Nanobody mutations at the interface with a Flavobincterium DUF3887 protein

The starting design was a nanobody whose CDR1 and CDR2 loops lay against a helical, partly hydrophobic patch of a DUF3887 domain-containing protein from Flavobacterium, with CDR1 also reaching a nearby strand. All structures and outcomes here were computed from predicted interfaces, not measured.

Target sequence: MKKIFYFFTVVLFVSCQFNGTNVNEESKKGEAEKVAEVLYTDIAKQDFKKAEMLFGDKFFEVTTREDLQKMFTMLNEKLGNYKSRKLANWQTTSTVGTNPATNYVLVYTVEYDKFSAEEKIILSKVDDDIKILGYNVNSKAFLN

Starting nanobody: EVQLVESGGGLVQAGGSLRLSCVASGINGLHLTQAWYRQPPGNERDWVATIRLAGTNYADSVKGRFTVSRDNAKNTLYLQMNSLEPEDTATYYCWDGQNGIWGQGTLVTVSS

A model of the two together, with the target as the first chain:
């Protein structure tokens, strides 16, 4: 009787913790913002090869490395030099269990010399590294 | 909200030309990758052409006849189709790779 209860309790605790989902944790926001800080530091220095290293394989399934380099050059040409950013919105999702995953969305309002932009960064944790999977820049600068 | 709307399809004689347009709304950023696909009647959707910042690529069946281009000021992707053949008959779709979205399609019919 008591031995069966112990085995059942252990199995229940393991099963109950198997596939949890956590949303909008502040610590996960902080992890993503550290990557964004490196991105915008690299953009500010015009070190676009270094910035490329922040991007993960899933980003490059749709976009080539050459395209990303041309994007950075065009951003600098159309928007000017980076000045500052403000986090306007964010979302994080973490799962635990046999296939743990953490996904991050950051939305910044970014000030450049010539224009402002709204910039969305989509990141995921791959092994121990956080990589950029999506980077969208919306600005009136690209309308002409 | 990102939407893609194709236009410019219609009936054309073999050897003729059409220009398709795909207008994007809700996107005024840099388009890294966009493409045209087509779905012949009763068949799967086939890749036609891709445009990236670095250049363009074409399916072998359309090389030299079709040209993909875009006008960022109008937020519009184009497909110029020349020397049309009956096997080019299909519904043509634009695709935006950064957002993973499709347009509704525009029908092109090429008659003999």

Numbering is sequential along each chain and follows no antibody scheme. Binder Leu30, Leu32 and Leu53 gathered around target Met71, while binder Arg52 formed a salt bridge with target Asp67. Each trial mutated the best nanobody so far, called the reference, and was compared with it.

Trial 1 was T33I/L53V. Binder Thr33 had hydrogen-bonded to the backbone of target Val62, and Leu53 had rested on target Asp67, Lys70 and Met71. Computed binding went down. No reliable pose emerged, so contacts could not explain the drop.

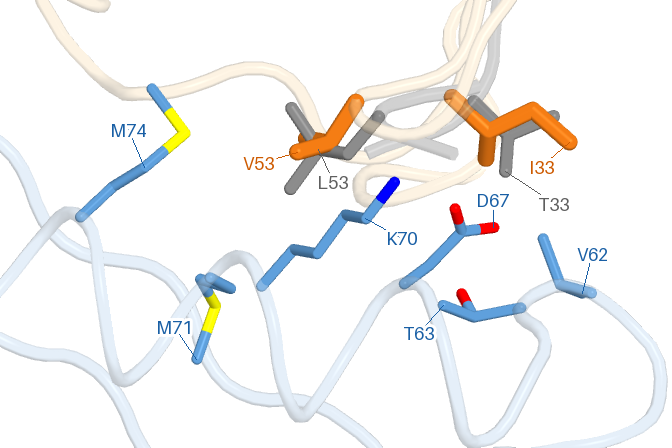
T33I/L53V near target Val62, Asp67 and Met71, with old side chains gray, new ones orange and target residues blue. In every panel, a dashed line is a polar contact in that particular model; only those that persist from model to model count as bonds in the text.

Trial 2, L32Y/L53V, paired the same valine with a change at binder Leu32, which had touched target Thr63 and Met71. This was a far poorer predicted binder, with an uncertain placement. Tyrosine may have crowded the site, or valine may have fallen short of it.

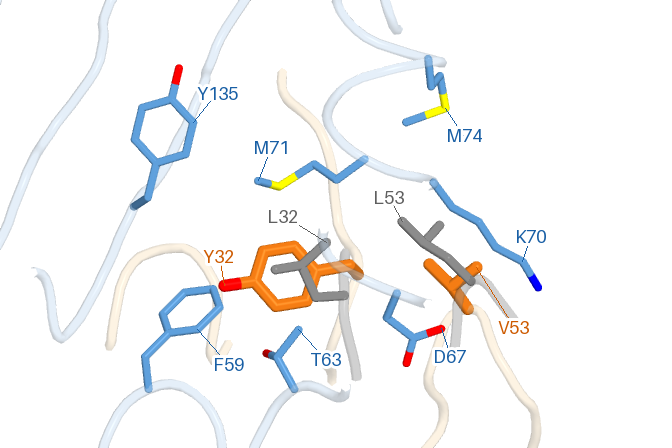
L32Y/L53V beside target Thr63, Lys70 and Met71.

In trial 3, N28F/L30F replaced binder Asn28, which lay against target Leu143, and Leu30, which contacted target Met71, Met74 and Phe142. Computed binding fell, and the pose was too doubtful to interpret.

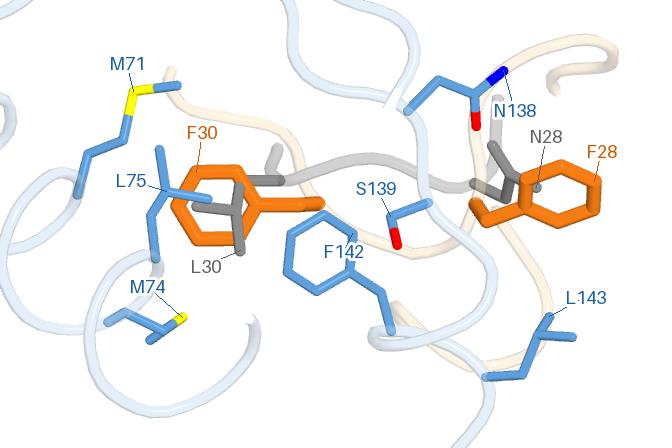
N28F/L30F with target Met71, Met74, Phe142 and Leu143.

Trial 4 made L30F alone, at that same methionine-rich patch. It too was a poorer predicted binder without a dependable pose. The ring at position 30 was therefore enough to hurt, perhaps through its bulk.

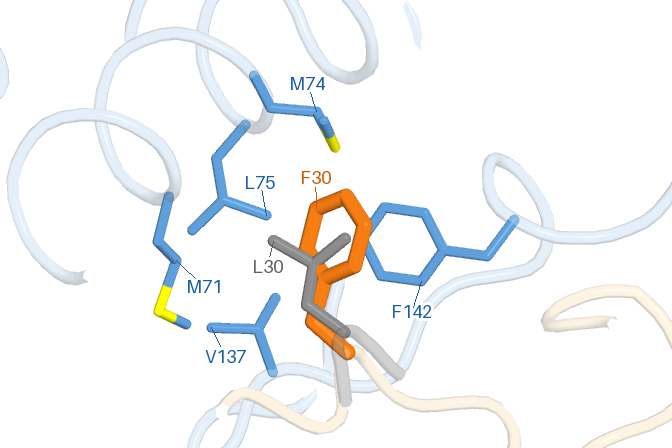
L30F near target Met71, Met74 and Phe142.

Trial 5 isolated N28F, beside target Leu143. Computed binding stayed about level, and the reference was unchanged. Phe28 kept that contact and made a backbone-to-backbone hydrogen bond with target Ser139, suggesting room for a ring but little gain from this one.

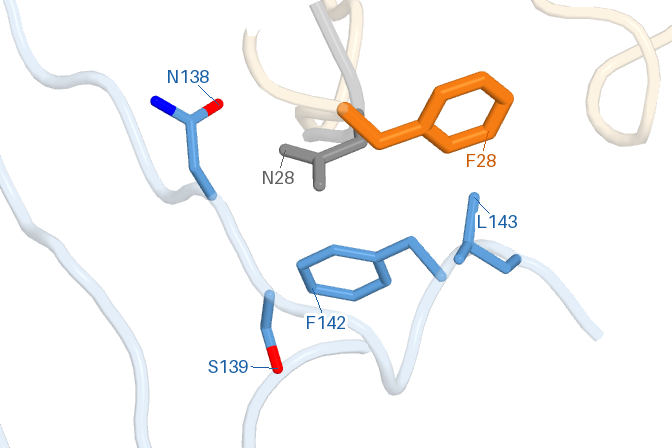
N28F beside target Ser139 and Leu143.

Trial 6, L32M, changed the leucine resting on target Thr63 and Met71. Computed binding went up, making this the reference. Met32 kept both contacts and added target Phe59 and Leu68. Its flexible, unbranched side chain probably reached hydrophobic surface that leucine could not.

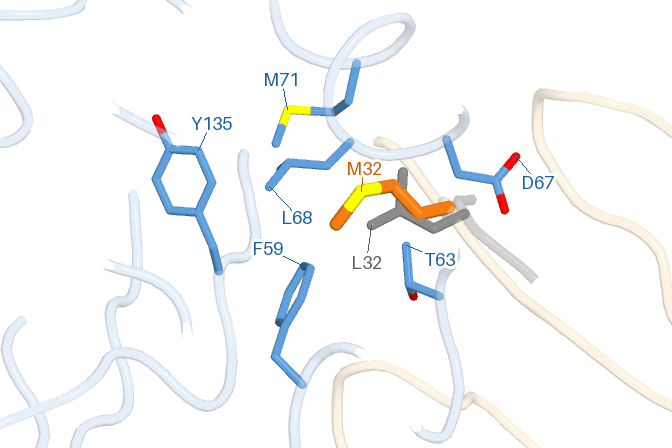
L32M among target Phe59, Thr63, Leu68 and Met71.

Trial 7, M32L/L53N, reverted that methionine and replaced binder Leu53, then touching target Lys70, Met71 and Met74. Computed binding dropped sharply, leaving no trustworthy pose. Beyond the loss of methionine's reach, a polar amide probably suited this greasy surface badly.

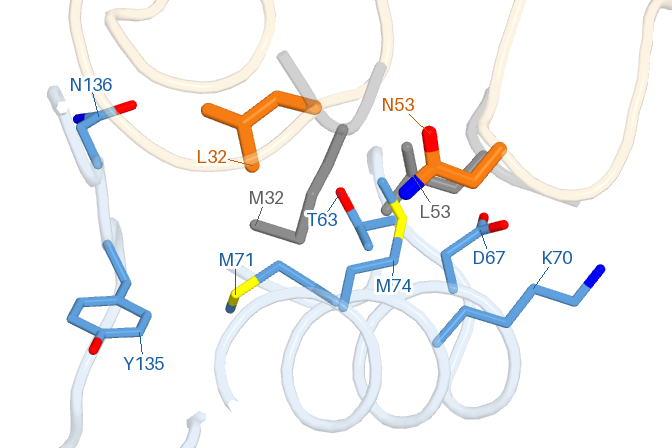
M32L/L53N laid onto the earlier design's pose, near target Thr63, Met71 and Met74.

Trial 8 was G29S/Q98N. Binder Gly29 had made a backbone hydrogen bond to target Asn138, and Gln98 had bonded to target Thr63. The result was a poorer predicted binder. Ser29 hydrogen-bonded to Asn138, but Asn98 only grazed target Tyr135 and Asn136, perhaps being too short to reach Thr63.

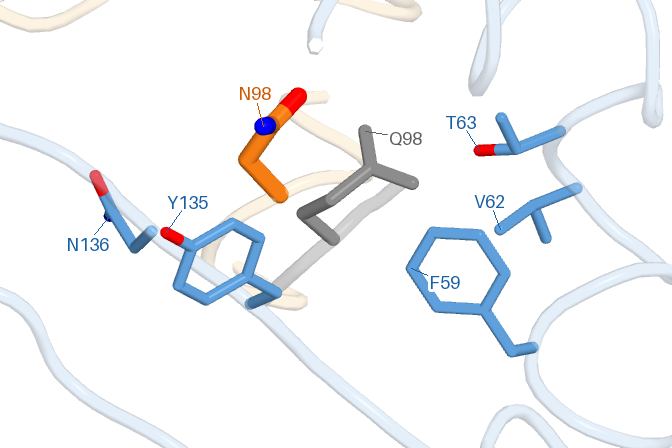
Q98N with target Thr63, Tyr135 and Asn136.

Trial 9, G29Q/A54M, changed the same glycine and binder Ala54, which touched target Glu66 and bonded through its backbone to Asp67. This better predicted binder became the reference. Gln29 leaned on target Asn138, while Met54 kept alanine's interactions and added packing against target Asp67 and Lys70. Either longer side chain may have helped by covering more surface.

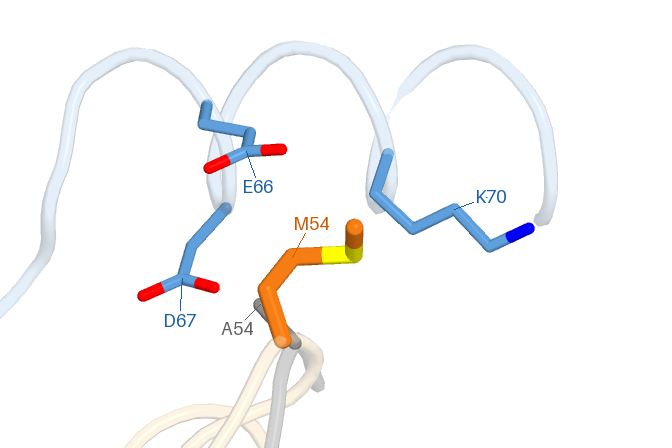
A54M beside target Glu66, Asp67 and Lys70.

In trial 10, T33Y/M54K replaced that methionine and binder Thr33, then hydrogen-bonded to target Val62 and Thr63. Computed binding went down steeply. Tyr33 touched Val62 without either bond, and Lys54 found no lasting partner despite the nearby acidic residues. Both losses could have contributed.

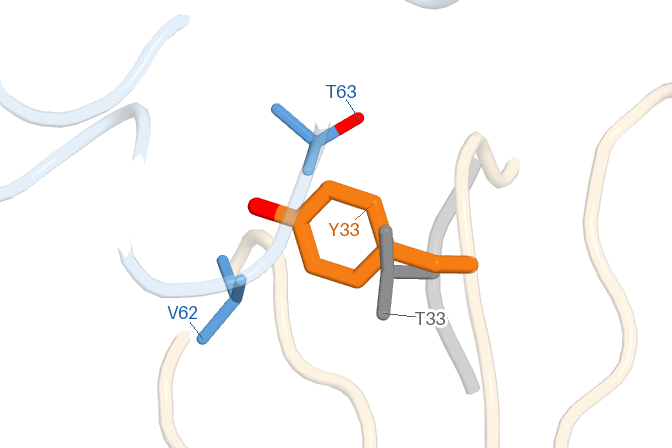
T33Y near target Val62 and Thr63.

Trial 11, L30Y, revisited the leucine against target Met71, Met74 and Phe142. It gave a poorer predicted binder. Tyr30 reached target Lys78 but lost Met71. Together with L30F, this suggested that aromatic rings fitted the site poorly.

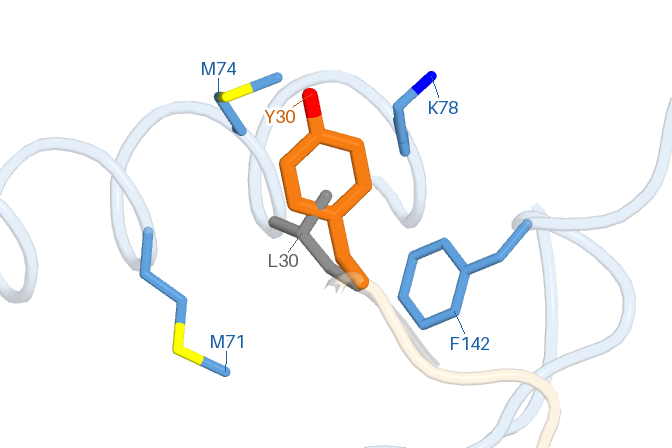
L30Y with target Met71, Met74, Lys78 and Phe142.

Trial 12, T33V, removed the hydroxyl from the threonine bonded to target Val62 and Thr63. Computed binding rose, and the mutation was kept. Val33 only brushed those residues, but binder Arg52 gained a hydrogen bond to the Val62 backbone, and binder Met32 and Leu53 regained target Phe59 and Met74, respectively. Although other contacts were lost, the loops may have settled more favorably overall.

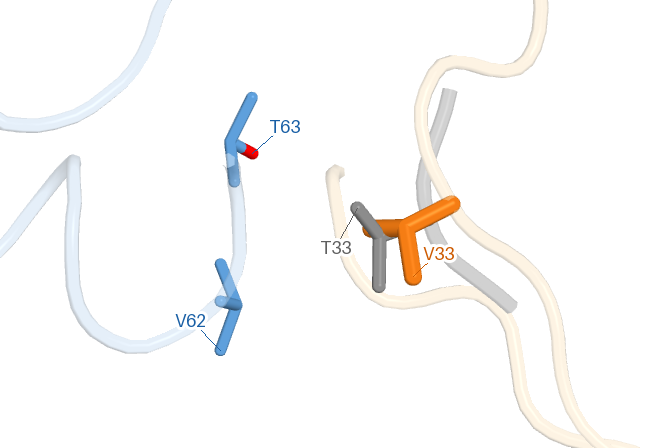
T33V beside target Val62 and Thr63.

Trial 13 was N28Y/L30V/H31F. Binder Asn28 had touched target Leu143 and made backbone bonds to Asn138 and Ser139. Binder Leu30 had contacted target Met71, Met74, Leu75 and Phe142, while binder His31 had no regular partner. Computed binding went up, and all three were carried forward. Tyr28 added packing on target Lys140, Val30 held all of leucine's partners except Leu75, and Phe31 remained unengaged. The tyrosine contact plausibly helped, though no mutation was isolated.

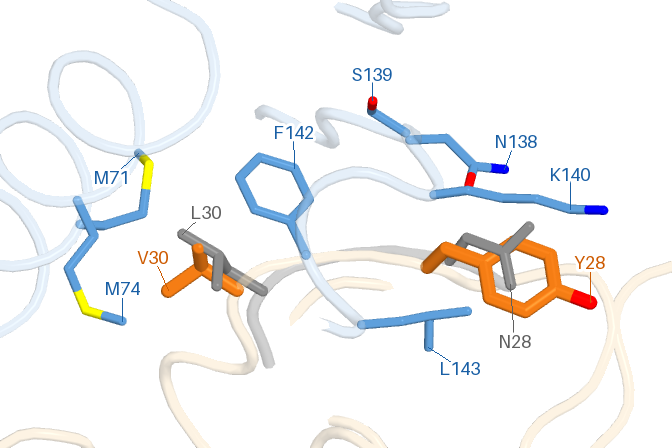
N28Y/L30V near target Met71, Lys140, Phe142 and Leu143.

Trial 14, M54S/G100N, changed the methionine lying across target Glu66, Asp67 and Lys70, plus a glycine with no consistent contact. It was a better predicted binder and took over as the reference. Ser54 packed only on Glu66 but added a side-chain hydrogen bond to Asp67 alongside the backbone one. Binder Asn100 found no stable partner, so the hydroxyl-carboxylate pairing was the likelier, though unproven, cause.

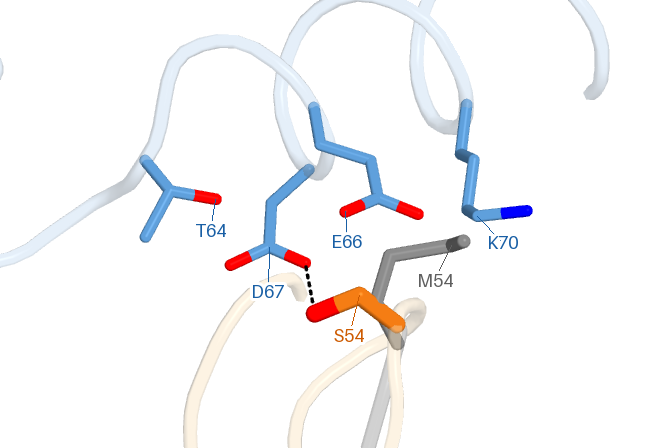
M54S with target Glu66, Asp67 and Lys70.

Trial 15 made G26Y/M32Y/L53Q. Binder Gly26 had skimmed target Asn138, while Met32 and Leu53 had covered the helical patch around target Met71. Computed binding fell heavily, with no credible pose. Disruption of the hydrophobic center was a possible reason.

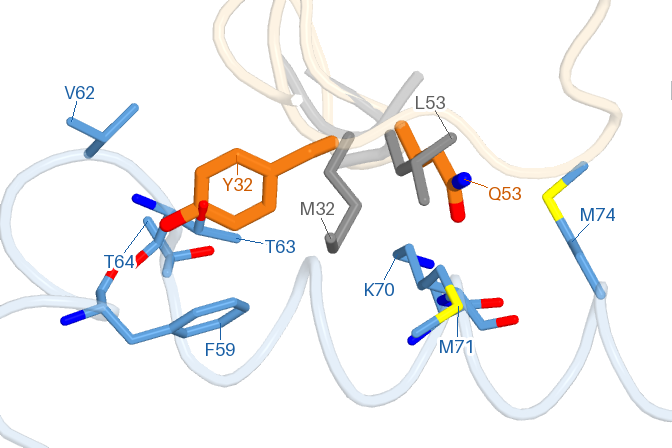
M32Y/L53Q laid onto the earlier design's pose, near target Phe59, Met71 and Met74.

Trial 16, V33F, enlarged the valine in light contact with target Val62 and Thr63. A poorer predicted binder resulted. Phe33 pressed against Val62, but binder Met32 lost target Phe59, Asp67 and Leu68, as though the ring had propped its neighbor away.

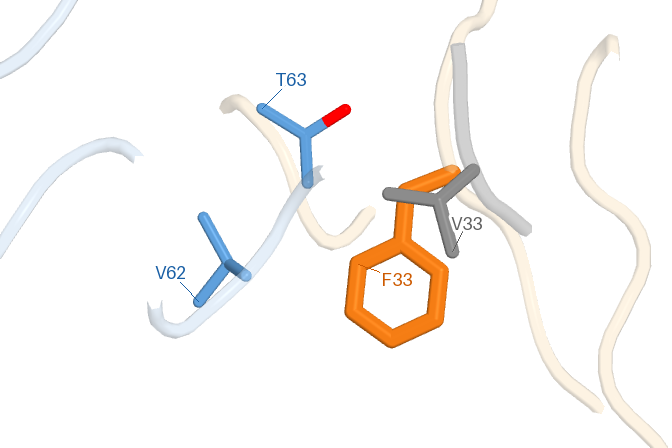
V33F near target Val62 and Thr63.

Trial 17 was Y28H/S54D/G97R. Binder Tyr28 had lain on target Lys140 and Leu143, Ser54 had bonded to target Asp67, and Gly97 had just reached target Val62. Computed binding went far down, and the pose was unreliable. Repulsion between the new Asp54 and target Asp67 was one candidate explanation.

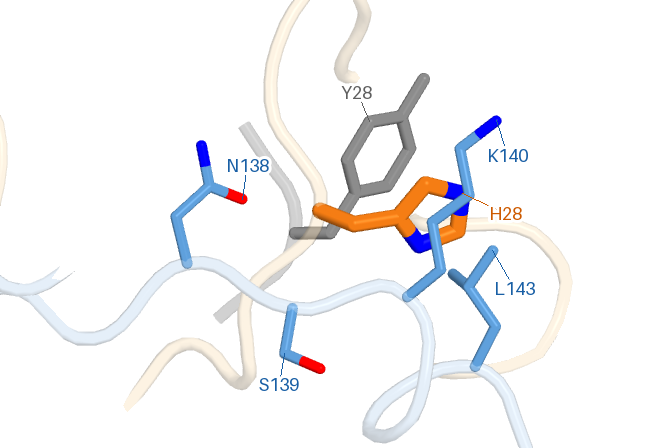
Y28H laid onto the earlier design's pose, beside target Lys140 and Leu143.

The best design came from trial 14. It carried N28Y/G29Q/L30V/H31F/L32M/T33V/A54S/G100N and was a far better predicted binder than the start, with a confidently modelled interface.

Final nanobody: EVQLVESGGGLVQAGGSLRLSCVASGIYQVFMVQAWYRQPPGNERDWVATIRLSGTNYADSVKGRFTVSRDNAKNTLYLQMNSLEPEDTATYYCWDGQNNIWGQGTLVTVSS

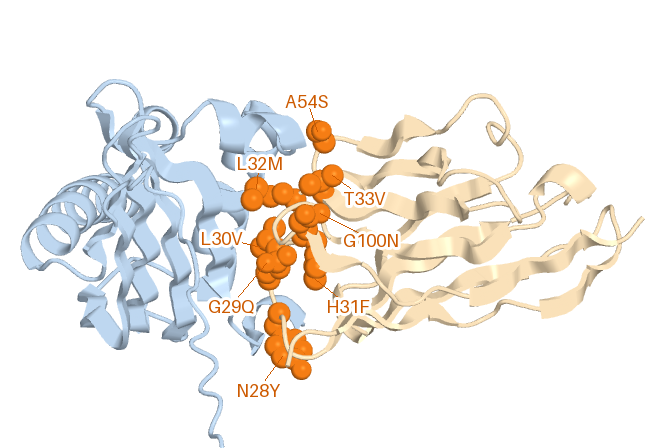
The whole final complex, with the target pale blue, the binder pale orange and side chains that differ from the start as orange spheres.

The predictions favored nonaromatic hydrophobic side chains around target Met71: valine or leucine at binder position 30, methionine at 32 and leucine at 53. Next to these, a compact valine at 33 did better than threonine or phenylalanine. Target Asp67 was best served by binder Arg52 and Ser54, and target Lys140 and Leu143 by binder Tyr28. Among the gains, only L32M and T33V were shown individually.

The predictions argued against rings at binder positions 30 and 33. Tyrosine at 32, shorter or polar residues at 53 and a charge at 54 also looked worth avoiding, although each was tried only alongside other mutations.